# Substitutions in a minibinder against a mycothiol-dependent maleylpyruvate isomerase domain protein

The surface covered by the binder was made mostly of loops, which presented aromatic rings, prolines and scattered charges beside a helix bearing histidine and aspartate side chains. It belonged to a mycothiol-dependent maleylpyruvate isomerase metal-binding domain-containing protein from Dactylosporangium.

Target sequence: MTMNGADVLRSVALVRAAFADVPDDGWDRPAGTLSWTCWETMEHTADDLFAYAGQIAAPDSPQDAYLPFAWRPMREGGPSNTVFVEHSGGTLGLLRCLEACGAMLAGVVDAAPASRRGWHPDGTSDPEGFAAMGVVEVLVHAWDVADTVERPWNPPADLVTAVLDRLFVGLPAHEDPWRLLLWATGRAELPGHATRTGWRWDGRPLAER

Starting sequence of the 72-residue binder: MRFDRRFKRFLRSLARFFSRNPGYDPEDFIERVMDYARENYGGEEFDLEELEELLRKYKDNLEEIIEYVEKQ

Co-folded model of the target and the binder:
């Protein structure tokens, strides 16, 4: 099964629908166990989508580094991003920016030839891999904010399975792919298995591993 | 020890990656830098033991590592 821009668009649309009615001031507390606020966590997610789009948008993308977009934190201890959202934009502004960055990634993924490669620290990857990486960032960071903003978050099993199949190799068997993905990314316990720290995915095309 | 532009770009990229990951692990950062150096530079091009000592000296502060490397 091949992930593509439609999967990226689906992921950000699900987040927008789940969090559309969070009050504008509901994002200001820490996201779960992160040192970032919920606002900063979703900004960081939008920034991930933008940066991934940048890595595969052009045929001459660096194969051993990120593109040198400037980045900096807005505050000490906050995420160092290129993309930030004006806080005065509120919930609607935040979610619109997230969807816009998702649309940027989706567009470049769908337009790029399958032979395109872009660098990531966890494997130089192809357009399908960048789609999968974008989707996993969206899914897990929505989980990071969900309890704090008091909204349920249960992404579709088929989307979660696609991410697992593309990015994670050698995981234990488990009936709930969402629980497995949360464990694989260090966010949840899985009975009989140690808590993951220092987890990585493998972004390389499956044939190039 | 001198660092070329390619190594400096890699180091800045990795530092950005870790600054976007709230669970920063200095040992993981060091491992990734050393893996990159071994893969892309020989012992004749880089003193790998000296590089590892440098990374361990500054392991708790990525900004200091970047500043030191960029000034070389």
């Amino acid at each position: 099964m091949t992930m593509n821009g439609a999967d990226v668009l689906r992921s950000v649309a699900l987040v927008r629908a789940a969090f559309a009615d969070v009050p504008d001031d509901g994002w200001d507390r820490p996201a779960g166990t992160l040192s970032w606020t919920c606002w900063e966590t979703m900004e960081h997610t939008a920034d991930d989508l933008f940066a991934y789009a940048g890595q595969i948008a052009a045929p001459d993308s660096p194969q051993d580094a990120y593109l040198p977009f400037a980045w900096r934190p807005m505050r000490e201890g906050g995420p160092s991003n290129t993309v930030f959202v004006e806080h005065s934009g509120g919930t609607l502004g935040l979610l619109r920016c997230l969807e816009a960055c998702g649309a940027m990634l989706a567009g470049v993924v769908d337009a790029a030839p399958a032979s395109r490669r872009g660098w990531h620290p966890d494997g130089t990857s192809d357009p399908e891999g960048f789609a999968a990486m974008g989707v996993v960032e969206v899914l897990v960071h929505a989980w990071d904010v969900a309890d704090t903003v008091e909204r349920p978050w249960n992404p579709p099993a088929d989307l979660v399975t696609a991410v697992l199949d593309r990015l994670f190799v050698g995981l234990p068997a488990h009936e709930d792919p969402w629980r497995l993905l949360l464990w694989a990314t260090g966010r949840a316990e899985l009975p009989g298995h140690a808590t993951r720290t220092g987890w990585r995915w493998d972004g390389r095309p499956l044939a190039e591993r | 020890m001198r660092f070329d532009r390619r190594f400096k770009r890699f180091l800045r990229s990795l530092a950005r990656f870790f600054s976007r990951n709230p669970g920063y692990d200095p040992e993981d950062f060091i491992e990734r830098v050393m893996d990159y150096a071994r893969e892309n530079y020989g012992g004749e091009e880089f003193d790998l033991e000296e590089l590892e000592e440098l990374l361990r000296k500054y392991k708790d502060n990525l900004e200091e590592i970047i500043e030191y490397v960029e000034k070389q």

All structures and changes in binding described here came from computational prediction, and none was measured.

Along the binder's first helix, F10, S13 and F17 lay across a patch formed by target A65, Y66, W119 and P121, while R16 and R20 paired with target D47 and D48, respectively. In the following loop, P22 rested on target L34 and W36. The second helix brought D28 and E31 to target R200, and R32 to target D122. Each round altered the best design so far, called the parent, and was compared with it.

## Round 1: F17H/R32H

Predicted affinity was lower with F17H/R32H. Binder H17 kept the phenylalanine's packing against target Y66 and P121 and added a hydrogen bond to the tyrosine. H32 hydrogen-bonded to target D122 and R200, but lacked the arginine's salt bridge to D122 and its bond to the P121 backbone. Binder R16 also lost its pairing with target D47. The new hydrogen bonds may not have repaid the lost charge pairs, and the parent was kept.

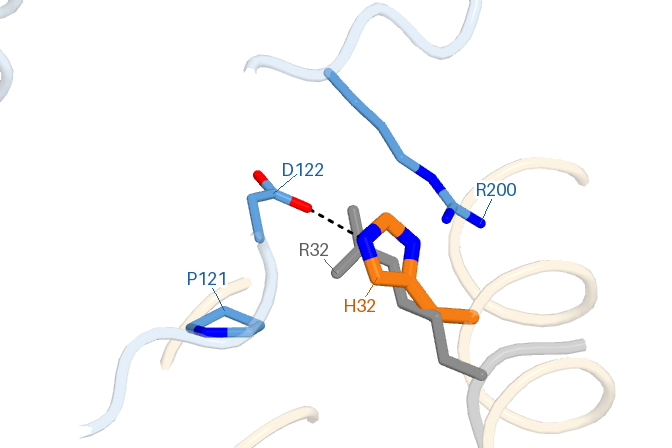
R32H beside target P121, D122 and R200, with the old side chain in gray, the new one in orange and target residues in blue. Each close-up shows one of several predicted models, with close polar atoms joined by dashes; only those that persist from model to model count as bonds in the text.

## Round 2: N21R/P22Q

The loop substitutions N21R/P22Q were predicted to strengthen binding. Binder N21 had only grazed target W36, whereas the longer arginine lay against target W199. Q22 gave up the proline's contact with target W36, stayed on L34 and hydrogen-bonded to the side chain and backbone of target S35. Either the arginine's reach or the glutamine's polar tip could explain the gain. Both were carried forward.

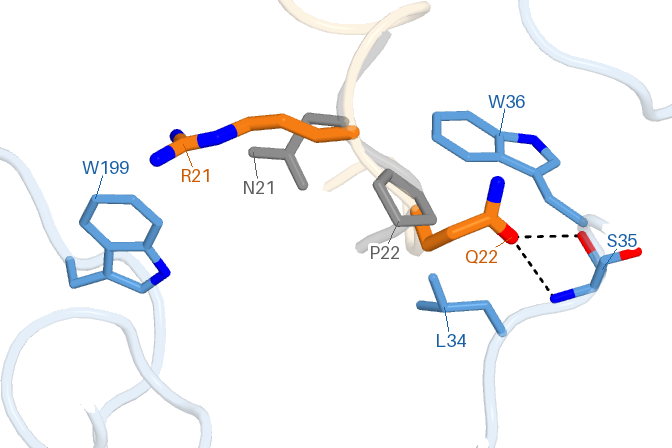
N21R and P22Q with target L34, S35, W36 and W199.

## Round 3: R16M/R20Y

R16M/R20Y left predicted affinity about the same. Binder M16 retained only the contact with target W71, losing the arginine's salt bridge and hydrogen bonds. Y20 packed against target H44 and P79 and no longer paired with D47 and D48. The contacts did not readily explain why these losses cost so little, although the tyrosine's packing may have compensated. Neither substitution was adopted.

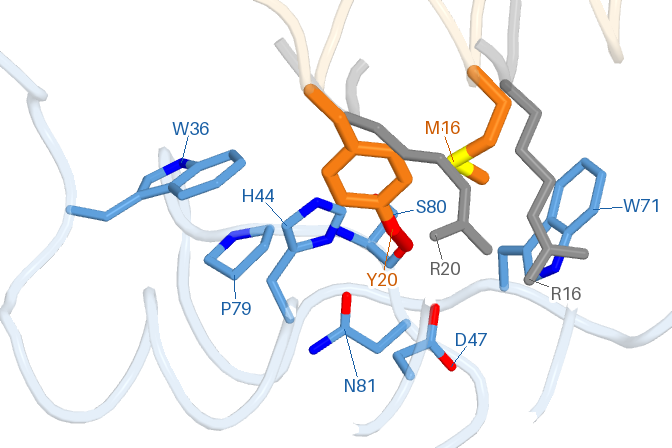
R16M and R20Y among target H44, D47, W71 and P79.

## Round 4: L14M

With L14M, predicted binding was essentially unchanged. The leucine, in the binder's first helix, had scarcely reached target P121, while methionine packed against both W119 and P121. This extra nonpolar contact brought no evident advantage, so leucine stayed.

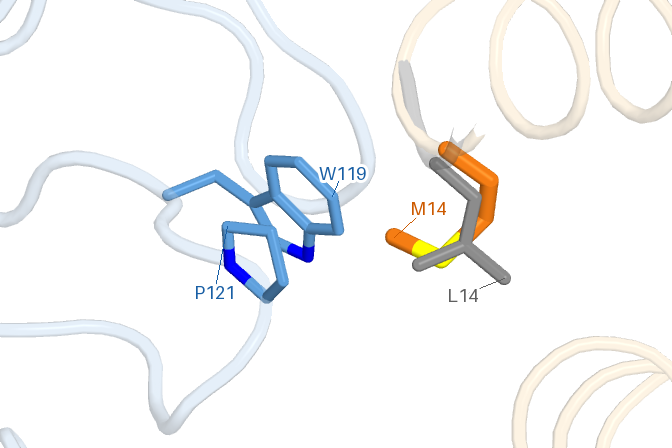
L14M next to target W119 and P121.

## Round 5: D28Y/Y36W

The D28Y/Y36W variant was predicted to bind more weakly. In the binder's second helix, Y28 replaced the salt bridge to target R200 with packing and a hydrogen bond to target D122, and nearby binder R32 lost its bond to the target P121 backbone. Binder W36, like the tyrosine before it, only brushed target D64. Disruption of the charged cluster seemed the likelier cause, though the substitutions were not tested separately. Both were discarded.

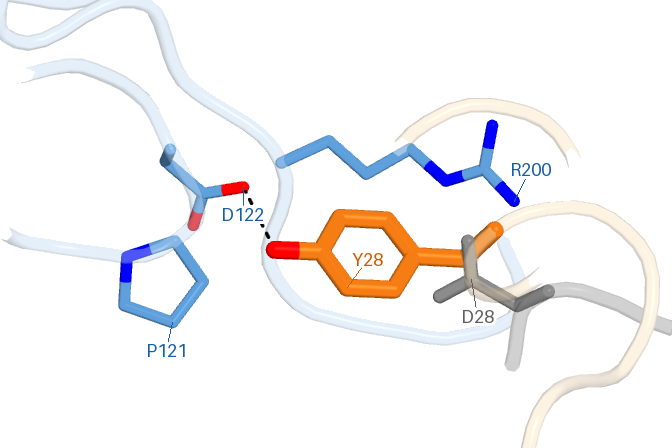
D28Y with target P121, D122 and R200.

## Round 6: R20K/R32Q

Predicted affinity was far lower after R20K/R32Q. Binder K20 preserved the salt bridges to target D47 and D48, although a backbone hydrogen bond to target H44 disappeared. Q32 merely lay against target R200, without the arginine's links to D122 and P121, and binder E31 lost its salt bridge to target R200. Removing the positive charge near that arginine might have relieved repulsion, but the lost interactions apparently mattered more. The parent stood.

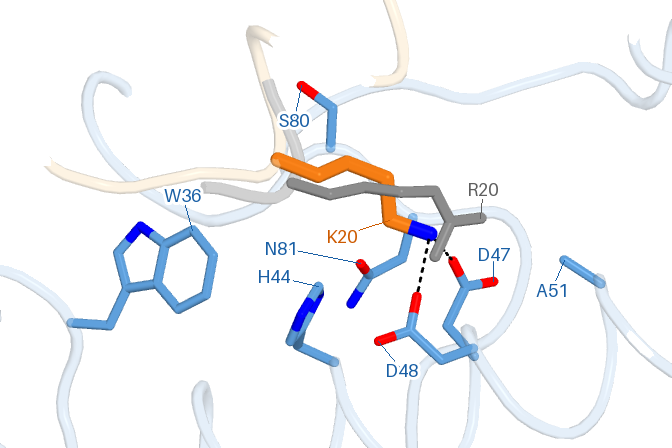
R20K near target H44, D47, D48 and S80.

## Round 7: F10H

F10H was predicted to make the design bind more tightly. The phenylalanine in the binder's first helix had packed against target W119. Histidine kept that contact and added a hydrogen bond to the backbone of target D64. A flat ring with polar nitrogens appeared well suited to a site between an aromatic side chain and exposed backbone, and H10 joined the parent.

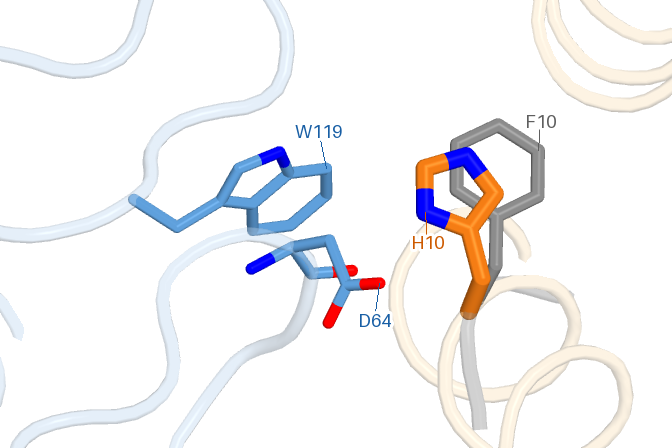
F10H with target D64 and W119.

## Round 8: L14V

L14V made no appreciable difference to predicted affinity. Binder L14 touched target W119 in this parent, and the smaller valine did likewise. Together with the methionine result, this suggested some tolerance for aliphatic side chains of different sizes. Leucine was again retained.

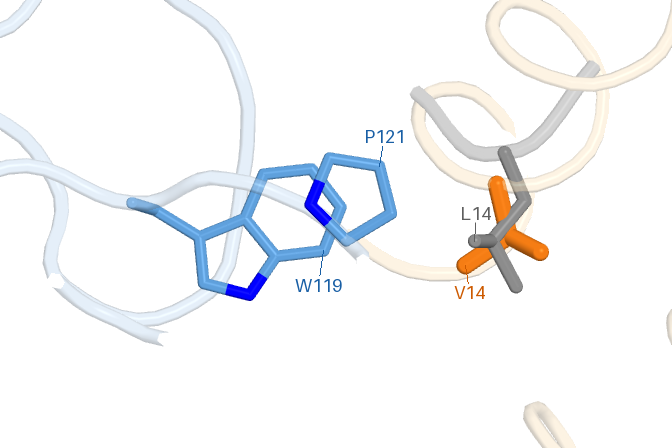
L14V beside target W119 and P121.

## Round 9: F17W/R21V

Together, F17W/R21V were predicted to weaken binding. The larger ring at binder position 17 stayed on target P121 but left Y66 for H120 and W201. In the binder's loop, V21 made no lasting contact where arginine had reached target W199. Either the repositioned ring or the shortened side chain could have been responsible, and neither was kept.

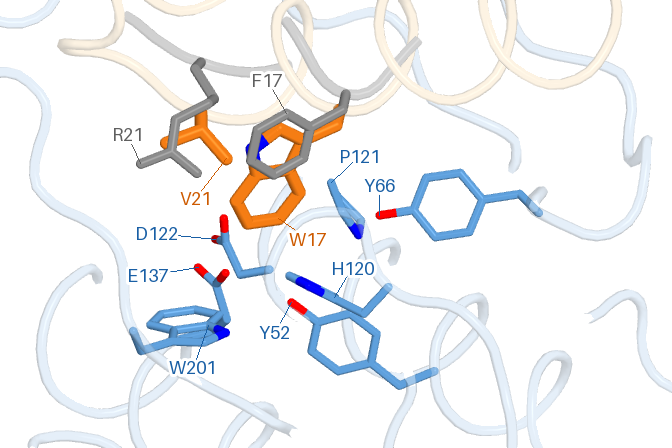
F17W and R21V with target Y66, H120, P121 and W201.

## Round 10: R20A/R32N

The R20A/R32N design had lower predicted affinity. Binder A20 only skimmed target W36 and H44, losing the arginine's bonds to D47, D48 and S80. N32 hydrogen-bonded to target R200 in place of the links to P121 and D122, and binder D28 and E31 both lost their salt bridges to target R200. The recurring decline pointed toward position 32, although its effect was never isolated. The parent remained unchanged.

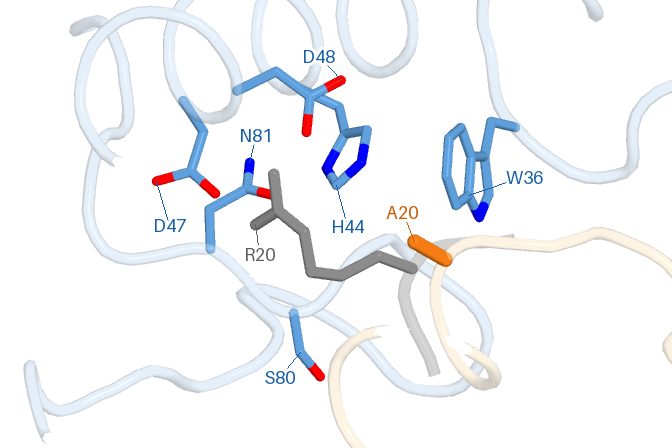
R20A among target W36, H44, D47, D48 and S80.

## Round 11: R9L/R20N

Predicted affinity was higher with R9L/R20N. Binder R9 had hardly touched target A65, whereas leucine settled against A65 and P68, nonpolar partners suited to its side chain. N20 surrendered the salt bridges to target D47 and D48, but fitted against W36, H44 and S80 and kept the hydrogen bond to the S80 backbone. Binder E31 again lost its pairing with target R200. Those charge pairs thus appeared dispensable here, whichever substitution supplied the gain. Both entered the parent.

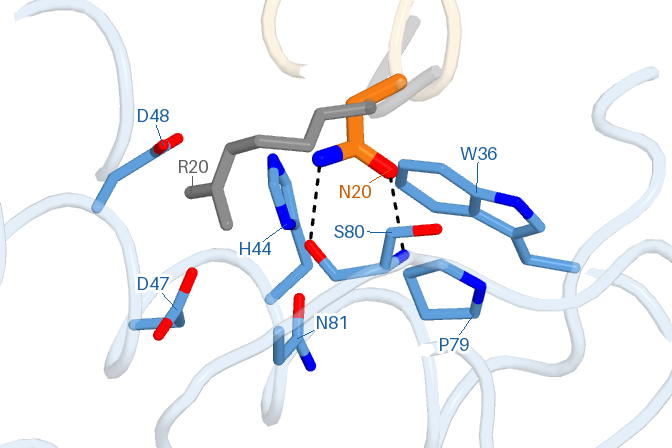
R20N with target W36, H44, D47, D48 and S80.

## Round 12: N20H/Q22S

N20H/Q22S was predicted to weaken binding greatly. Binder H20 kept most of the asparagine's contacts and added a hydrogen bond to target H44, but the short S22 lost the glutamine's hold on target L34 and S35. The binder also shifted, separating its L9 from target A65 and its R16 from target Y66. A released loop or a bulkier residue at position 20 may have caused the movement. The pair was dropped.

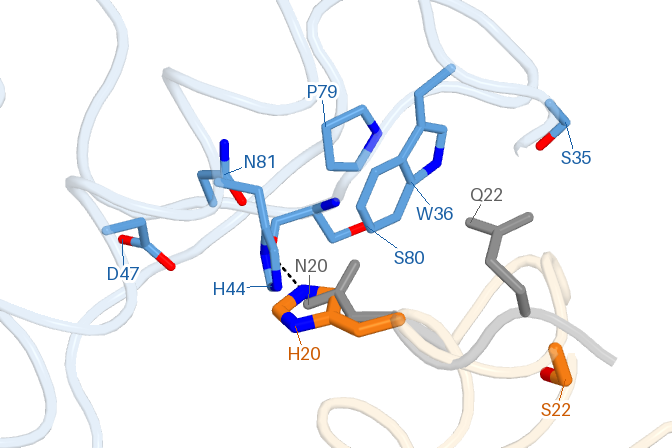
N20H and Q22S near target S35, W36, H44 and S80.

## Round 13: R16I

The R16I variant was predicted to bind far more weakly. Binder R16 had paired with target D47, hydrogen-bonded to T82 and packed against Y66 and W71. Isoleucine kept only the tryptophan contact, and binder Q22 lost its hydrogen bonds to target S35. Methionine had been tolerated alongside Y20 in round 3, so lost charge was probably not the whole explanation. Isoleucine's branched shape or the different neighbor at position 20 may have mattered too. Arginine stayed.

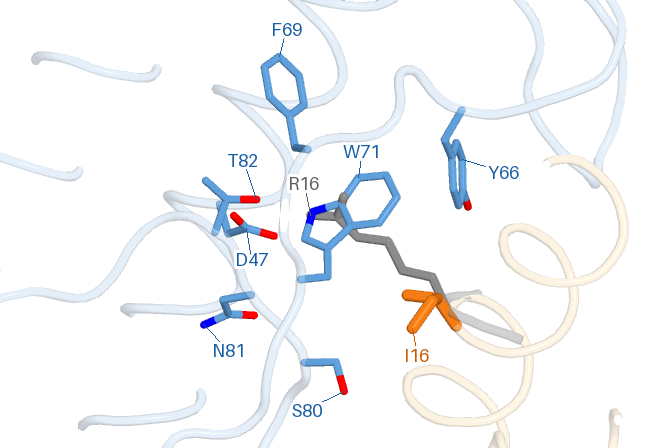
R16I with target D47, Y66, W71 and T82.

## Round 14: Y36K

Y36K sharply lowered predicted affinity. Although marginal earlier, binder Y36 packed against target D64 and hydrogen-bonded to it in this parent. Lysine could in principle have paired with that aspartate, yet it formed no stable contact with the target. The rigid ring probably positioned its hydroxyl in a way that a flexible chain could not imitate. Tyrosine was retained.

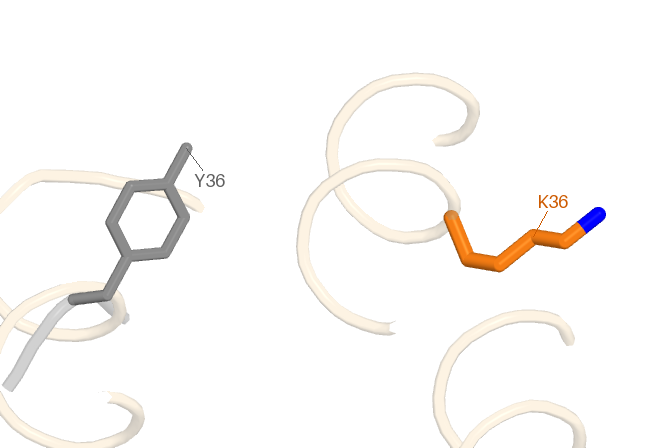
Y36K with the old binder laid onto the new pose and no target residue near enough to draw.

## Round 15: A15V/G23S

The design carrying A15V/G23S was predicted to bind more tightly. Valine in the binder's first helix packed against target W71, which alanine had barely reached, and I66 of the binder's fourth helix came to rest on the same tryptophan. Neither glycine nor serine at loop position 23 made a persistent target contact. Fuller coverage of the aromatic ring was a plausible cause, though serine might have helped by restricting the loop. Both substitutions were carried forward.

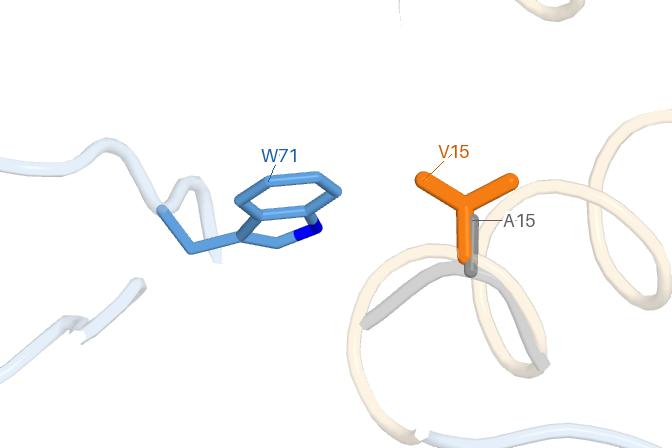
A15V beside target W71.

## Round 16: L14F/R16E

L14F/R16E gave lower predicted affinity. Binder F14 added target W119 to the leucine's contact with P121. E16 still packed against target Y66 and W71 and hydrogen-bonded to the latter, but lost the arginine's bonds to D47 and T82. Binder H10, V15 and N20 also lost packing. Placing a carboxylate near target D47 may have been unfavorable, or the larger ring may have displaced its neighbors. The parent was kept.

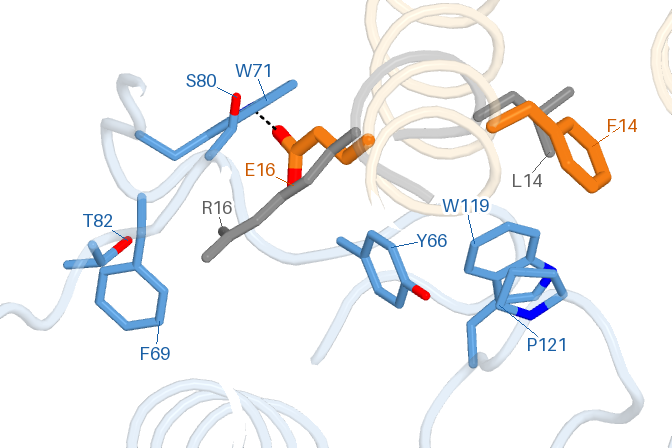
L14F and R16E with target Y66, W71, T82, W119 and P121.

## The combined design: R9L/F10H/A15V/R20N/N21R/P22Q/G23S

The best design was the parent established in round 15. Its predicted affinity was far higher than that of the starting binder, and its interface was modelled with confidence.

Final sequence: MRFDRRFKLHLRSLVRFFSNRQSYDPEDFIERVMDYARENYGGEEFDLEELEELLRKYKDNLEEIIEYVEKQ

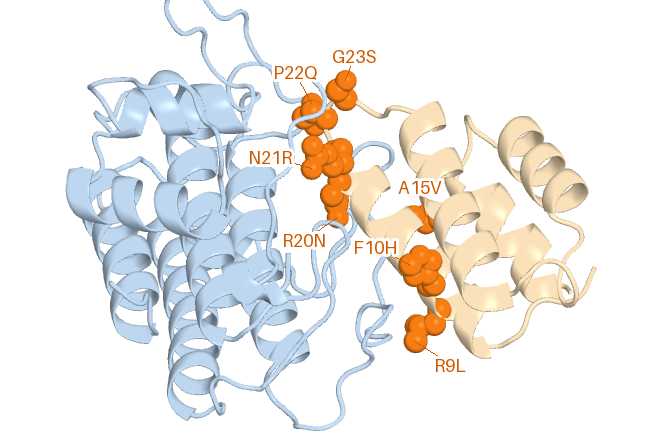
The whole final complex, with the target in pale blue, the binder in pale orange and side chains that differ from the start as orange spheres.

## What the target wants from a binder

The predictions favored a first helix that combined nonpolar packing with hydrogen bonds to the target's loop backbones. Leucine at binder position 9 suited target P68, and valine at 15, joined by I66, covered target W71. Histidine at 10 and serine at 13 packed against target W119 while bonding to the backbones of D64 and Y66. Phenylalanine at 17 lay on target P121, and a compact amide at 20 fitted among target W36, H44 and S80. Arginine at 16 supplied both reach and charge toward target D47 and T82. Position 14 accepted leucine, methionine or valine.

Beyond that helix, the predictions favored long polar side chains at binder positions 21 and 22, reaching target W199 and L34. They also favored aspartate at 28 opposite target R200, arginine at 32 opposite target D122, and tyrosine at 36 against target D64.

The clearest substitutions to avoid were R16I and Y36K, each predicted to weaken binding greatly on its own. Replacing binder D28, R32 or F17, shortening 21 or 22, and reversing the charge at 16 also accompanied lower predicted affinity, though only in paired substitutions.